# Side-chain swaps in a minibinder against citrate lyase holo-[acyl-carrier protein] synthase

The target was citrate lyase holo-[acyl-carrier protein] synthase from Hathewaya histolytica.

Target sequence: MWRRLSLVIPHIRIMYSAEDVLNAREYRVSFQEDLIEEYKETLVVMRVNYPGIEKDNRLTRDIIGIMKEEVYKIFQADILFSKEDFTAEGPLVFWVIKGDSLKIKKTTVDIEETHILGRTLDIDVYNALGNSLSRSDIGYDKRVCFLCNEYAHLCVRSKKHNIKSIIDFIENRYEKYINMEKVHDDK

Starting binder sequence: MRELTAAERFERRRRRLFGSDDDYYDFLGQAVDLARDGDSSVLRRLLRRLYGEDDAQAVFDALV

Predicted structure:
């Protein structure tokens, strides 16, 4: 357990301010609008739900890299555009995917719910008109907190869990994934 | 075509900027902390983006 903490030890980083994060978000929204206008297809945006300002780190980069390949395998032939970005918001992956937006949303929710790293992710889906699709649009309940089974927005708003507990959860999921891959590769 | 309510417009803007409730409330908390420490520029800009010029000040006063 104590040994695991070394994986969150500092990497080379630019110190981001809250203003930098807001600037990065506004730029990303503009970029997403440009993609939707150009392709008029489903836009999928993936990130790691990492708390605080320092969202671009070794752990989040490793998780996004693993899950980028999982999403690619599923949608591969239908992917019209792909870009990985590293900003004050942390690692981001964009895809434009040809197909039914509601079916794509169902698939991304299935990834979030079933992959061991899926609960560490936030995968947003926008239809060809630029509207965000919610879990309720496909008949699912709102996302629950991975620490306490409350609705995630209520948990975060109440500040019910500290940042360390959230990071520990993400690290534990990553460690479990690596251990599973280690057993797989030994064969 | 149905006109969006104020709450629906807020949610649309918030979801575009942040994507998730977790991300929004985490950032909101940081912006509020900065404002309480004397730097309100980030919070004011965020609130204008989400609530518009007319409502942003009232929301700011409620948070700070």
């Amino acid at each position: 357990m104590w040994r695991r903490l070394s994986l969150v030890i500092p990497h080379i980083r630019i110190m981001y301010s809250a203003e930098d994060v807001l600037n990065a978000r506004e730029y990303r929204v503009s970029f997403q609008e440009d993609l939707i206008e150009e392709y008029k297809e489903t836009l999928v945006v993936m990130r790691v739900n990492y708390p605080g300002i320092e969202k671009d780190n070794r752990l989040t980069r490793d998780i996004i890299g693993i899950m980028k390949e999982e999403v690619y395998k599923i949608f591969q032939a239908d992917i019209l555009f792909s870009k990985e970005d590293f900003t004050a918001e942390g690692p981001l992956v964009f895809w434009v995917i040809k197909g039914d937006s509601l079916k794509i949303k169902k698939t991304t929710v299935d990834i979030e719910e079933t992959h061991i790293l899926g609960r560490t992710l936030d995968i947003d889906v926008y239809n060809a008109l630029g509207n965000s699709l919610s879990r309720s649009d496909i008949g699912y309940d709102k996302r629950v907190c991975f620490l306490c089974n409350e609705y995630a927005h209520l948990c975060v708003r109440s500040k019910k869990h500290n940042i360390k507990s959230i990071i520990d959860f993400i690290e534990n999921r990553y460690e479990k994934y690596i251990n599973m891959e280690k057993v797989h590769d030994d064969k | 075509m149905r006109e969006l309510t104020a709450a629906e417009r807020f949610e649309r803007r918030r979801r575009r900027l942040f994507g998730s409730d977790d991300d929004y409330y985490d950032f909101l908390g940081q912006a509020v902390d900065l404002a309480r420490d004397g730097d309100s520029s980030v919070l004011r800009r965020l609130l204008r983006r989400l609530y518009g010029e007319d409502d942003a000040q009232a929301v700011f006063d409620a948070l700070v």

All structures and outcomes here were computed rather than measured, and real binding may differ.

## Trial 1: F27K

The first swap put lysine in place of Phe27, which sat in the binder's second helix against target Ala18, Val21 and Leu22. The predicted effect of F27K was much weaker binding than in the starting design, which remained the baseline. No reliable binding pose emerged, probably because this nonpolar patch could not compensate a charged group for losing its surrounding water.

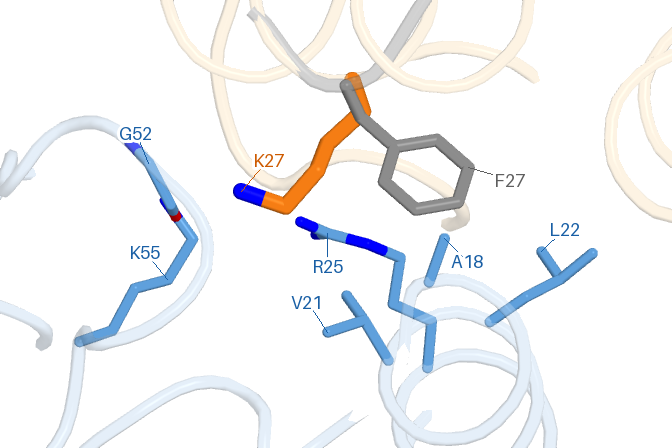
F27K laid onto the earlier pose, with the old side chain gray, the new one orange and target residues, including Ala18, Val21 and Leu22, blue. The close-ups each come from a single predicted structure, whose polar contacts are dashed; only those that persist from model to model count as bonds in the text.

## Trial 2: G19A+G29R

Binder Gly19, in the loop after the first helix, grazed target Arg47 and Asp124, while Gly29, in the second helix, brushed target Lys159. Relative to the baseline, G19A+G29R sharply reduced predicted binding.

Ala19 packed against target Asp124 and Tyr126, and Arg29 against target Lys159, so the contacts did not explain the loss. The loop may have needed glycine's backbone freedom, but neither swap was tested alone.

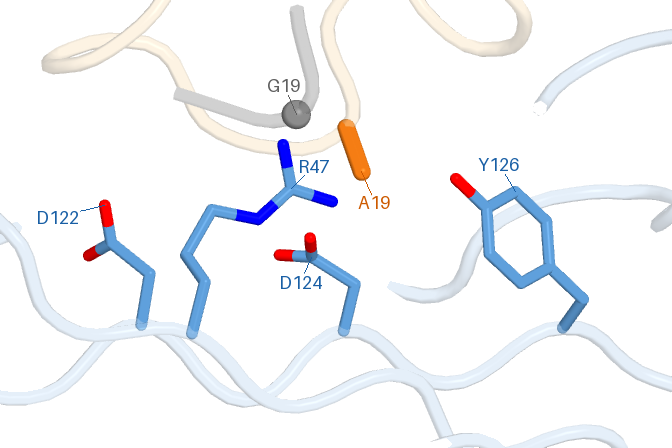
G19A beside target Arg47, Asp122, Asp124 and Tyr126.

## Trial 3: L17F+R49F

Leu17, in the binder's first helix, lay against target Arg25, Glu26 and Val29, and its backbone hydrogen-bonded to target Arg28. Binder Arg49, in the third helix, only just reached target Glu26 and Val29. Under L17F+R49F, modelled affinity moved steeply downward, and the binder could not be placed with confidence. Two rings may have crowded the same stretch of target helix, though the blame could not be divided.

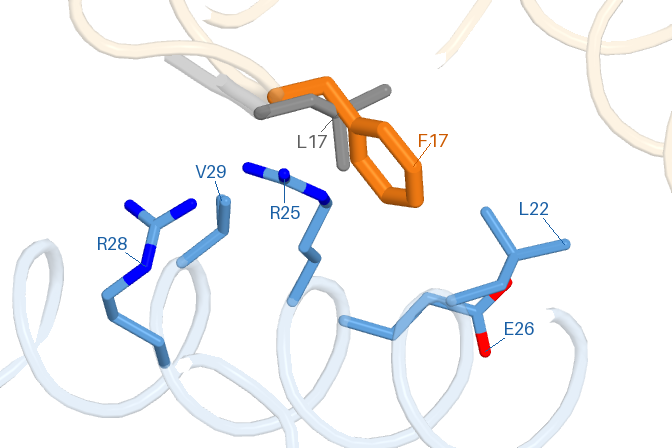
L17F near target Arg25, Glu26, Arg28 and Val29.

## Trial 4: L17T

Here binder Leu17, resting on target Arg25, Glu26 and Val29, became threonine. In the prediction, this mutant looked like a long step backward, with no dependable pose. Threonine is shorter, more polar and branched next to the backbone, so it probably offered less packing and supported the helix less well.

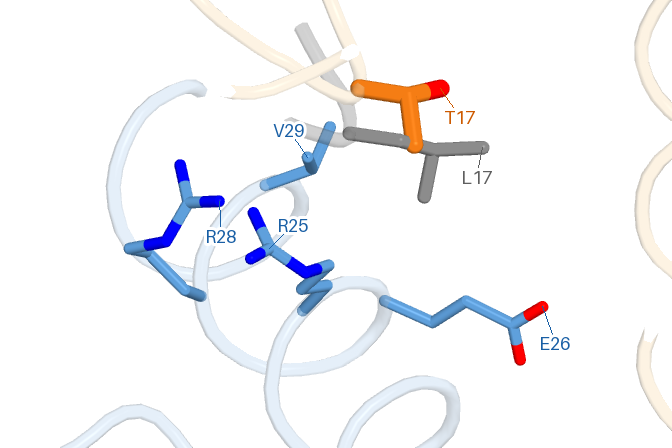
L17T with target Arg25, Glu26, Arg28 and Val29.

## Trial 5: Q30W

Gln30, in the binder's second helix, leaned on the target loop at Gly52 and Ile53. Q30W was predicted to favor complex formation, and it became the baseline.

Trp30 kept the contact with target Ile53 and traded Gly52 for Ser17, Ala18 and Val21. Its broad ring plausibly extended the nonpolar surface buried by binder Phe27. Binder Asp23 also no longer sat close to the like-charged target Glu89, which may have helped.

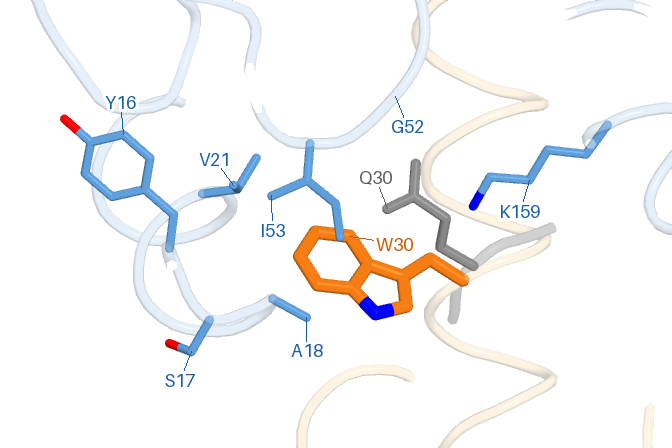
Q30W among target Ser17, Ala18, Val21, Gly52 and Ile53.

## Trial 6: F18S

Binder Phe18, a loop residue, pressed against target Arg25 and made a backbone hydrogen bond to target Arg47. The expected effect of F18S was far weaker binding than in the Q30W baseline, and the pose became uncertain. Serine has the same backbone groups, so the likelier problem was losing a ring that could cover the arginine and brace the loop.

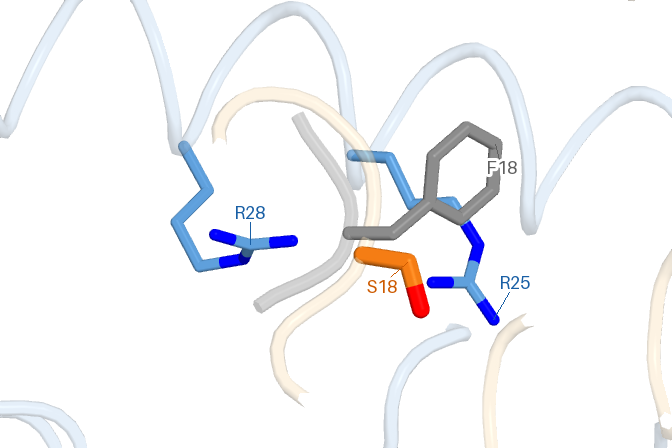
F18S next to target Arg25 and Arg28.

## Trial 7: L17F

This trial swapped only binder Leu17, which still touched target Arg25, Glu26 and Val29. Relative to the baseline, L17F reduced predicted binding.

Phe17 retained the packing with target Glu26 and Val29 and the backbone hydrogen bond to Arg28, but met Arg25 through a backbone hydrogen bond instead of packing. Binder Arg49 also settled against target Glu26. A flat, rigid ring perhaps followed this surface less closely than leucine did.

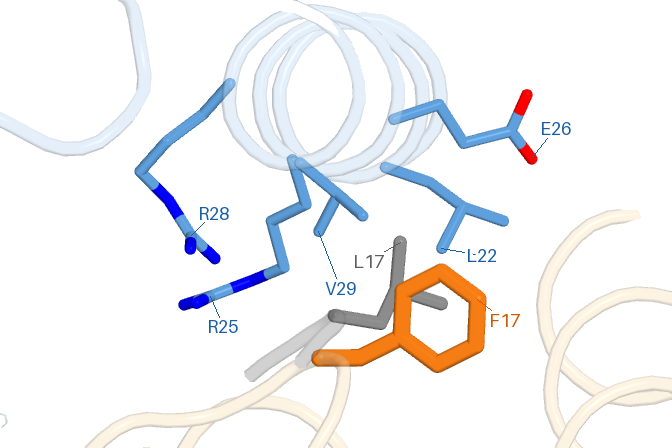
L17F alongside target Leu22, Arg25, Glu26, Arg28 and Val29.

## Trial 8: L34R

Leu34, in the binder's second helix, made only glancing contact with target Ala18. Under L34R, computed affinity fell a long way, and no trustworthy pose was found. So slight a contact did not explain the drop. Arginine may have disturbed the binder's own packing or brought charge too near the nonpolar patch.

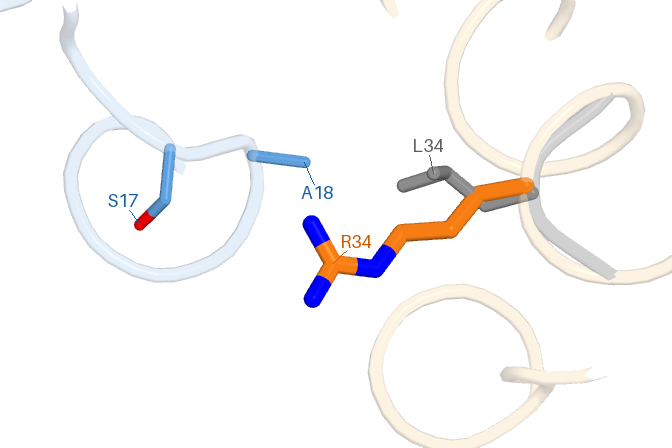
L34R laid onto the earlier pose, near target Ser17 and Ala18.

## Trial 9: R16K

In the baseline, Arg16 of the binder's first helix formed a salt bridge with target Glu33 and hydrogen-bonded to the backbone of target Gly130. Its own backbone bonded to target Arg28. As modelled, R16K looked like a wash, and it was not carried forward.

Lys16 kept the links to target Glu33 and Arg28, lost Gly130 and packed against Val29. A long, positively charged side chain apparently sufficed.

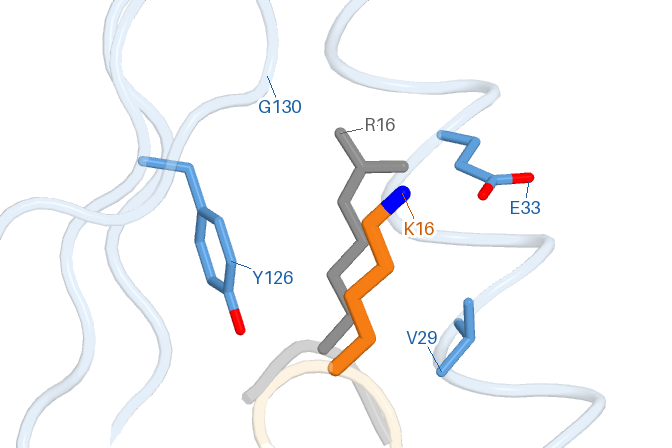
R16K with target Val29, Glu33, Tyr126 and Gly130.

## Trial 10: F27W

Tryptophan replaced binder Phe27 over target Ala18, Val21 and Leu22. F27W was predicted to strongly disfavor complex formation.

Trp27 touched the same residues, but binder Leu17 lost its packing with target Val29, and binder Asp26 lost its hydrogen bond to the backbone of target Gly52. The larger ring probably shifted the binder, so that extra bulk in one place cost contacts elsewhere.

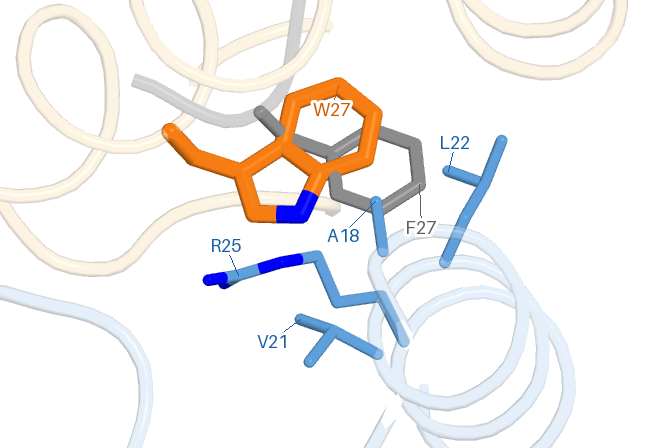
F27W against target Ala18, Val21, Leu22 and Arg25.

## Trial 11: F18L+F27N

Two binder rings were swapped together: Phe18, which covered target Arg25, and Phe27, which covered target Ala18, Val21 and Leu22. The computed effect was much weaker binding, without a convincing pose. Polar asparagine likely suited the nonpolar patch poorly, and leucine may have been an inadequate substitute in the loop, but their shares were unknown.

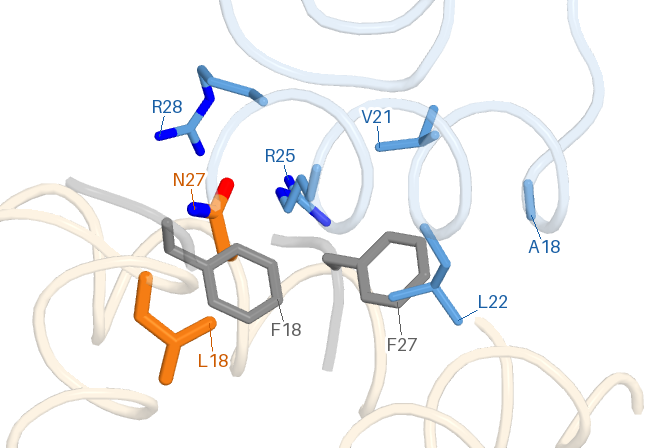
F18L+F27N with target Ala18, Val21, Leu22, Arg25 and Arg28.

## Trial 12: R16Q+F18D

Binder Arg16 paired with target Glu33, while binder Phe18 lay on target Arg25. Compared with the baseline, R16Q+F18D greatly reduced expected binding and left the pose unresolved.

Glutamine cannot form a salt bridge, and aspartate, although opposite in charge to arginine, lacks a ring's packing surface. Given F18S, removing the ring might alone have been enough, so the cost of R16Q remained open.

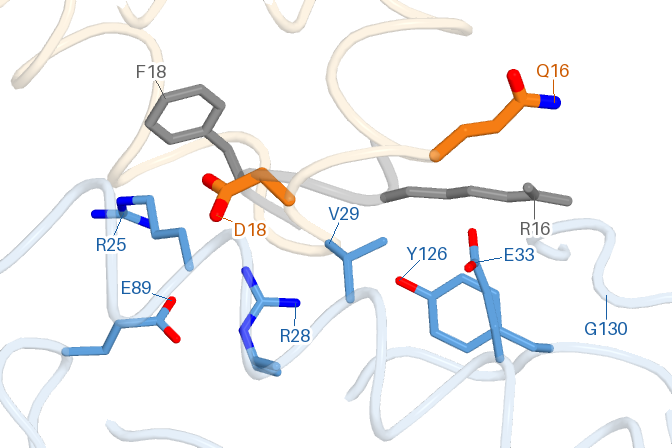
R16Q+F18D laid onto the earlier pose, near target Arg25, Arg28, Glu33 and Gly130.

## Trial 13: D22A+D26E

In the binder's second helix, Asp22 hydrogen-bonded to target Asn49, and Asp26 to the backbone of target Gly52. Under D22A+D26E, predicted affinity moved upward, and both swaps joined Q30W in the baseline.

Ala22 gave up the hydrogen bond and nestled against target Val156. Glu26 kept the bond to target Gly52 and added packing there, while binder Trp30 lost touch with target Val21. Alanine plausibly suited its nonpolar neighbor, and glutamate may have reached the loop more comfortably. Both also favor helices more than aspartate does, but neither could be credited separately.

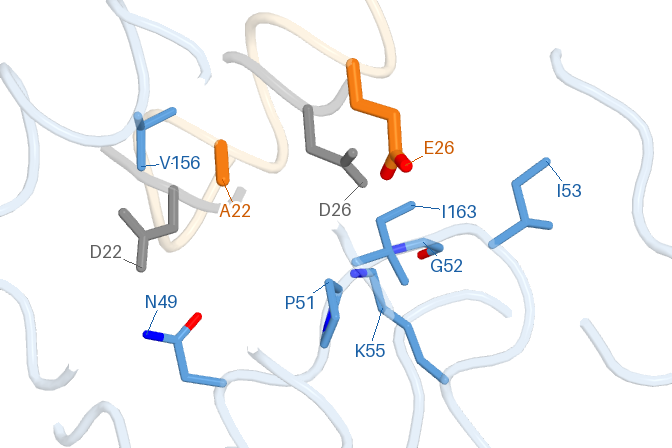
D22A+D26E among target Asn49, Gly52, Lys55 and Val156.

## Trial 14: R15E+L17V

In the new baseline's first helix, Arg15 hydrogen-bonded to target Ser132. Binder Leu17 packed against target Arg25 and Glu26, with backbone bonds to Arg25 and Arg28. The R15E+L17V mutant looked like a step backward in the prediction.

Glu15 scarcely reached target Ser132, and Val17 kept its backbone bonds but lost target Glu26. Binder Arg14 also came near the like-charged target Arg157. A lost hydrogen bond, thinner packing and repulsion could each have contributed.

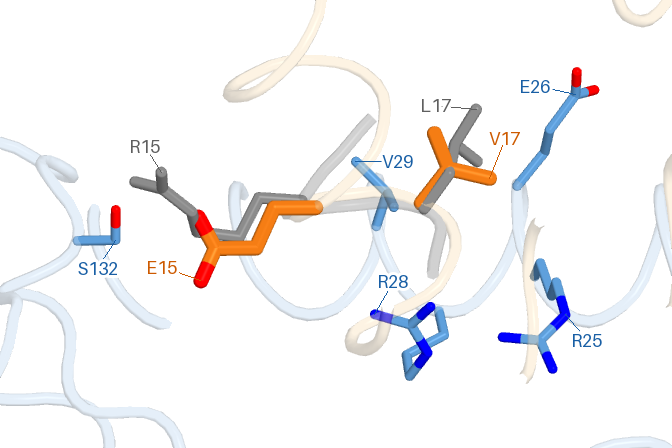
R15E+L17V with target Arg25, Glu26, Arg28 and Ser132.

## Trial 15: F27M+D37A

Binder Phe27 still sat on target Ala18, Val21 and Leu22, whereas Asp37, farther along the same binder helix, had no lasting target contact. F27M+D37A was predicted to leave complex formation essentially unaffected, and the baseline stood.

Met27 touched target Val21 and Leu22, and Ala37 remained unengaged. Binder Trp30 exchanged target Ser17 for Val21, and binder Leu17 lost its backbone bond to target Arg25. Binder Asp23 gained packing with target Arg25, but lost its salt bridge to Lys55 and approached the like-charged Asp122. Flexible, nonpolar methionine seemingly filled phenylalanine's space adequately, although D37A could have masked a cost.

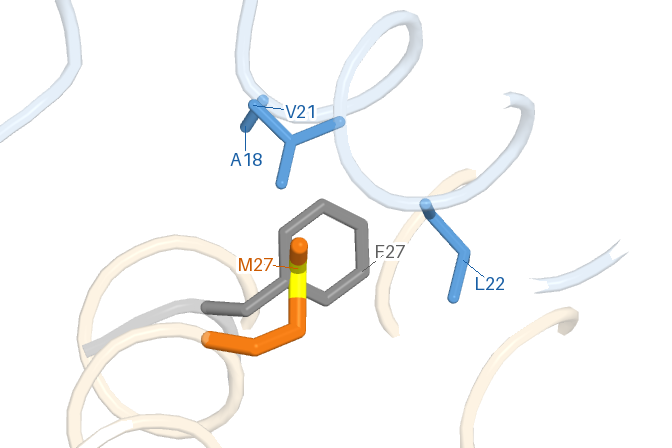
F27M over target Ala18, Val21 and Leu22.

## Trial 16: R12A+G29Q

Neither Arg12 in the binder's first helix nor Gly29 in its second consistently touched the target. With R12A+G29Q, expected binding was neither appreciably stronger nor weaker, and the swaps were not kept.

Ala12 made no regular contact and Gln29 only skimmed target Lys159, suggesting that both were peripheral. Position 29 thus tolerated a side chain, so the loss in trial 2 more likely came from G19A or from arginine in particular.

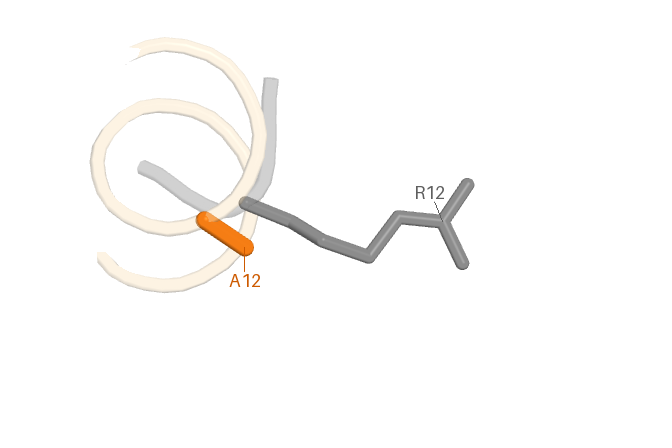
R12A, with no target residue close enough to be drawn.

## The final design: D22A+D26E+Q30W

The best design overall came from trial 13 and was predicted to bind better than the start, in a confidently modelled pose.

Final binder sequence: MRELTAAERFERRRRRLFGSDADYYEFLGWAVDLARDGDSSVLRRLLRRLYGEDDAQAVFDALV

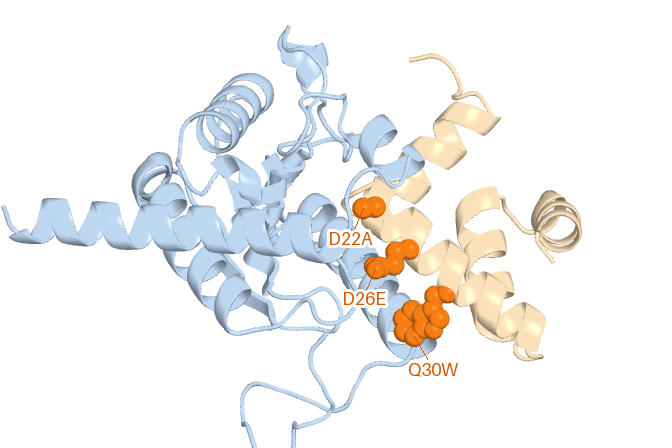
The whole final complex, with the target pale blue, the binder pale orange and the D22A+D26E+Q30W side chains as orange spheres.

## What this target wants from a binder

The predictions favored well-fitted nonpolar cover over target Ala18, Val21, Leu22 and Ile53. That meant phenylalanine, or possibly methionine, at binder position 27 and tryptophan at 30. Binder Val42 and Leu46 added packing, and Arg45 formed salt bridges with target Glu19 and Glu26, though none of those positions was varied.

Along the target helix from Arg25 to Glu33, the preferred binder residues were leucine at 17, phenylalanine at 18 and either arginine or lysine at 16. Binder Ala22 and Glu26 were favored as a pair, facing target Val156 and Gly52 respectively.

The predictions argued against charge, polarity or excess bulk at binder position 27, small polar residues at 18, aromatic or beta-branched residues at 17, and arginine at 34. Keeping binder Gly19 also seemed prudent. Fit appeared to matter more than size, since tryptophan improved modelled binding at position 30 and sharply reduced it one helical turn away at 27.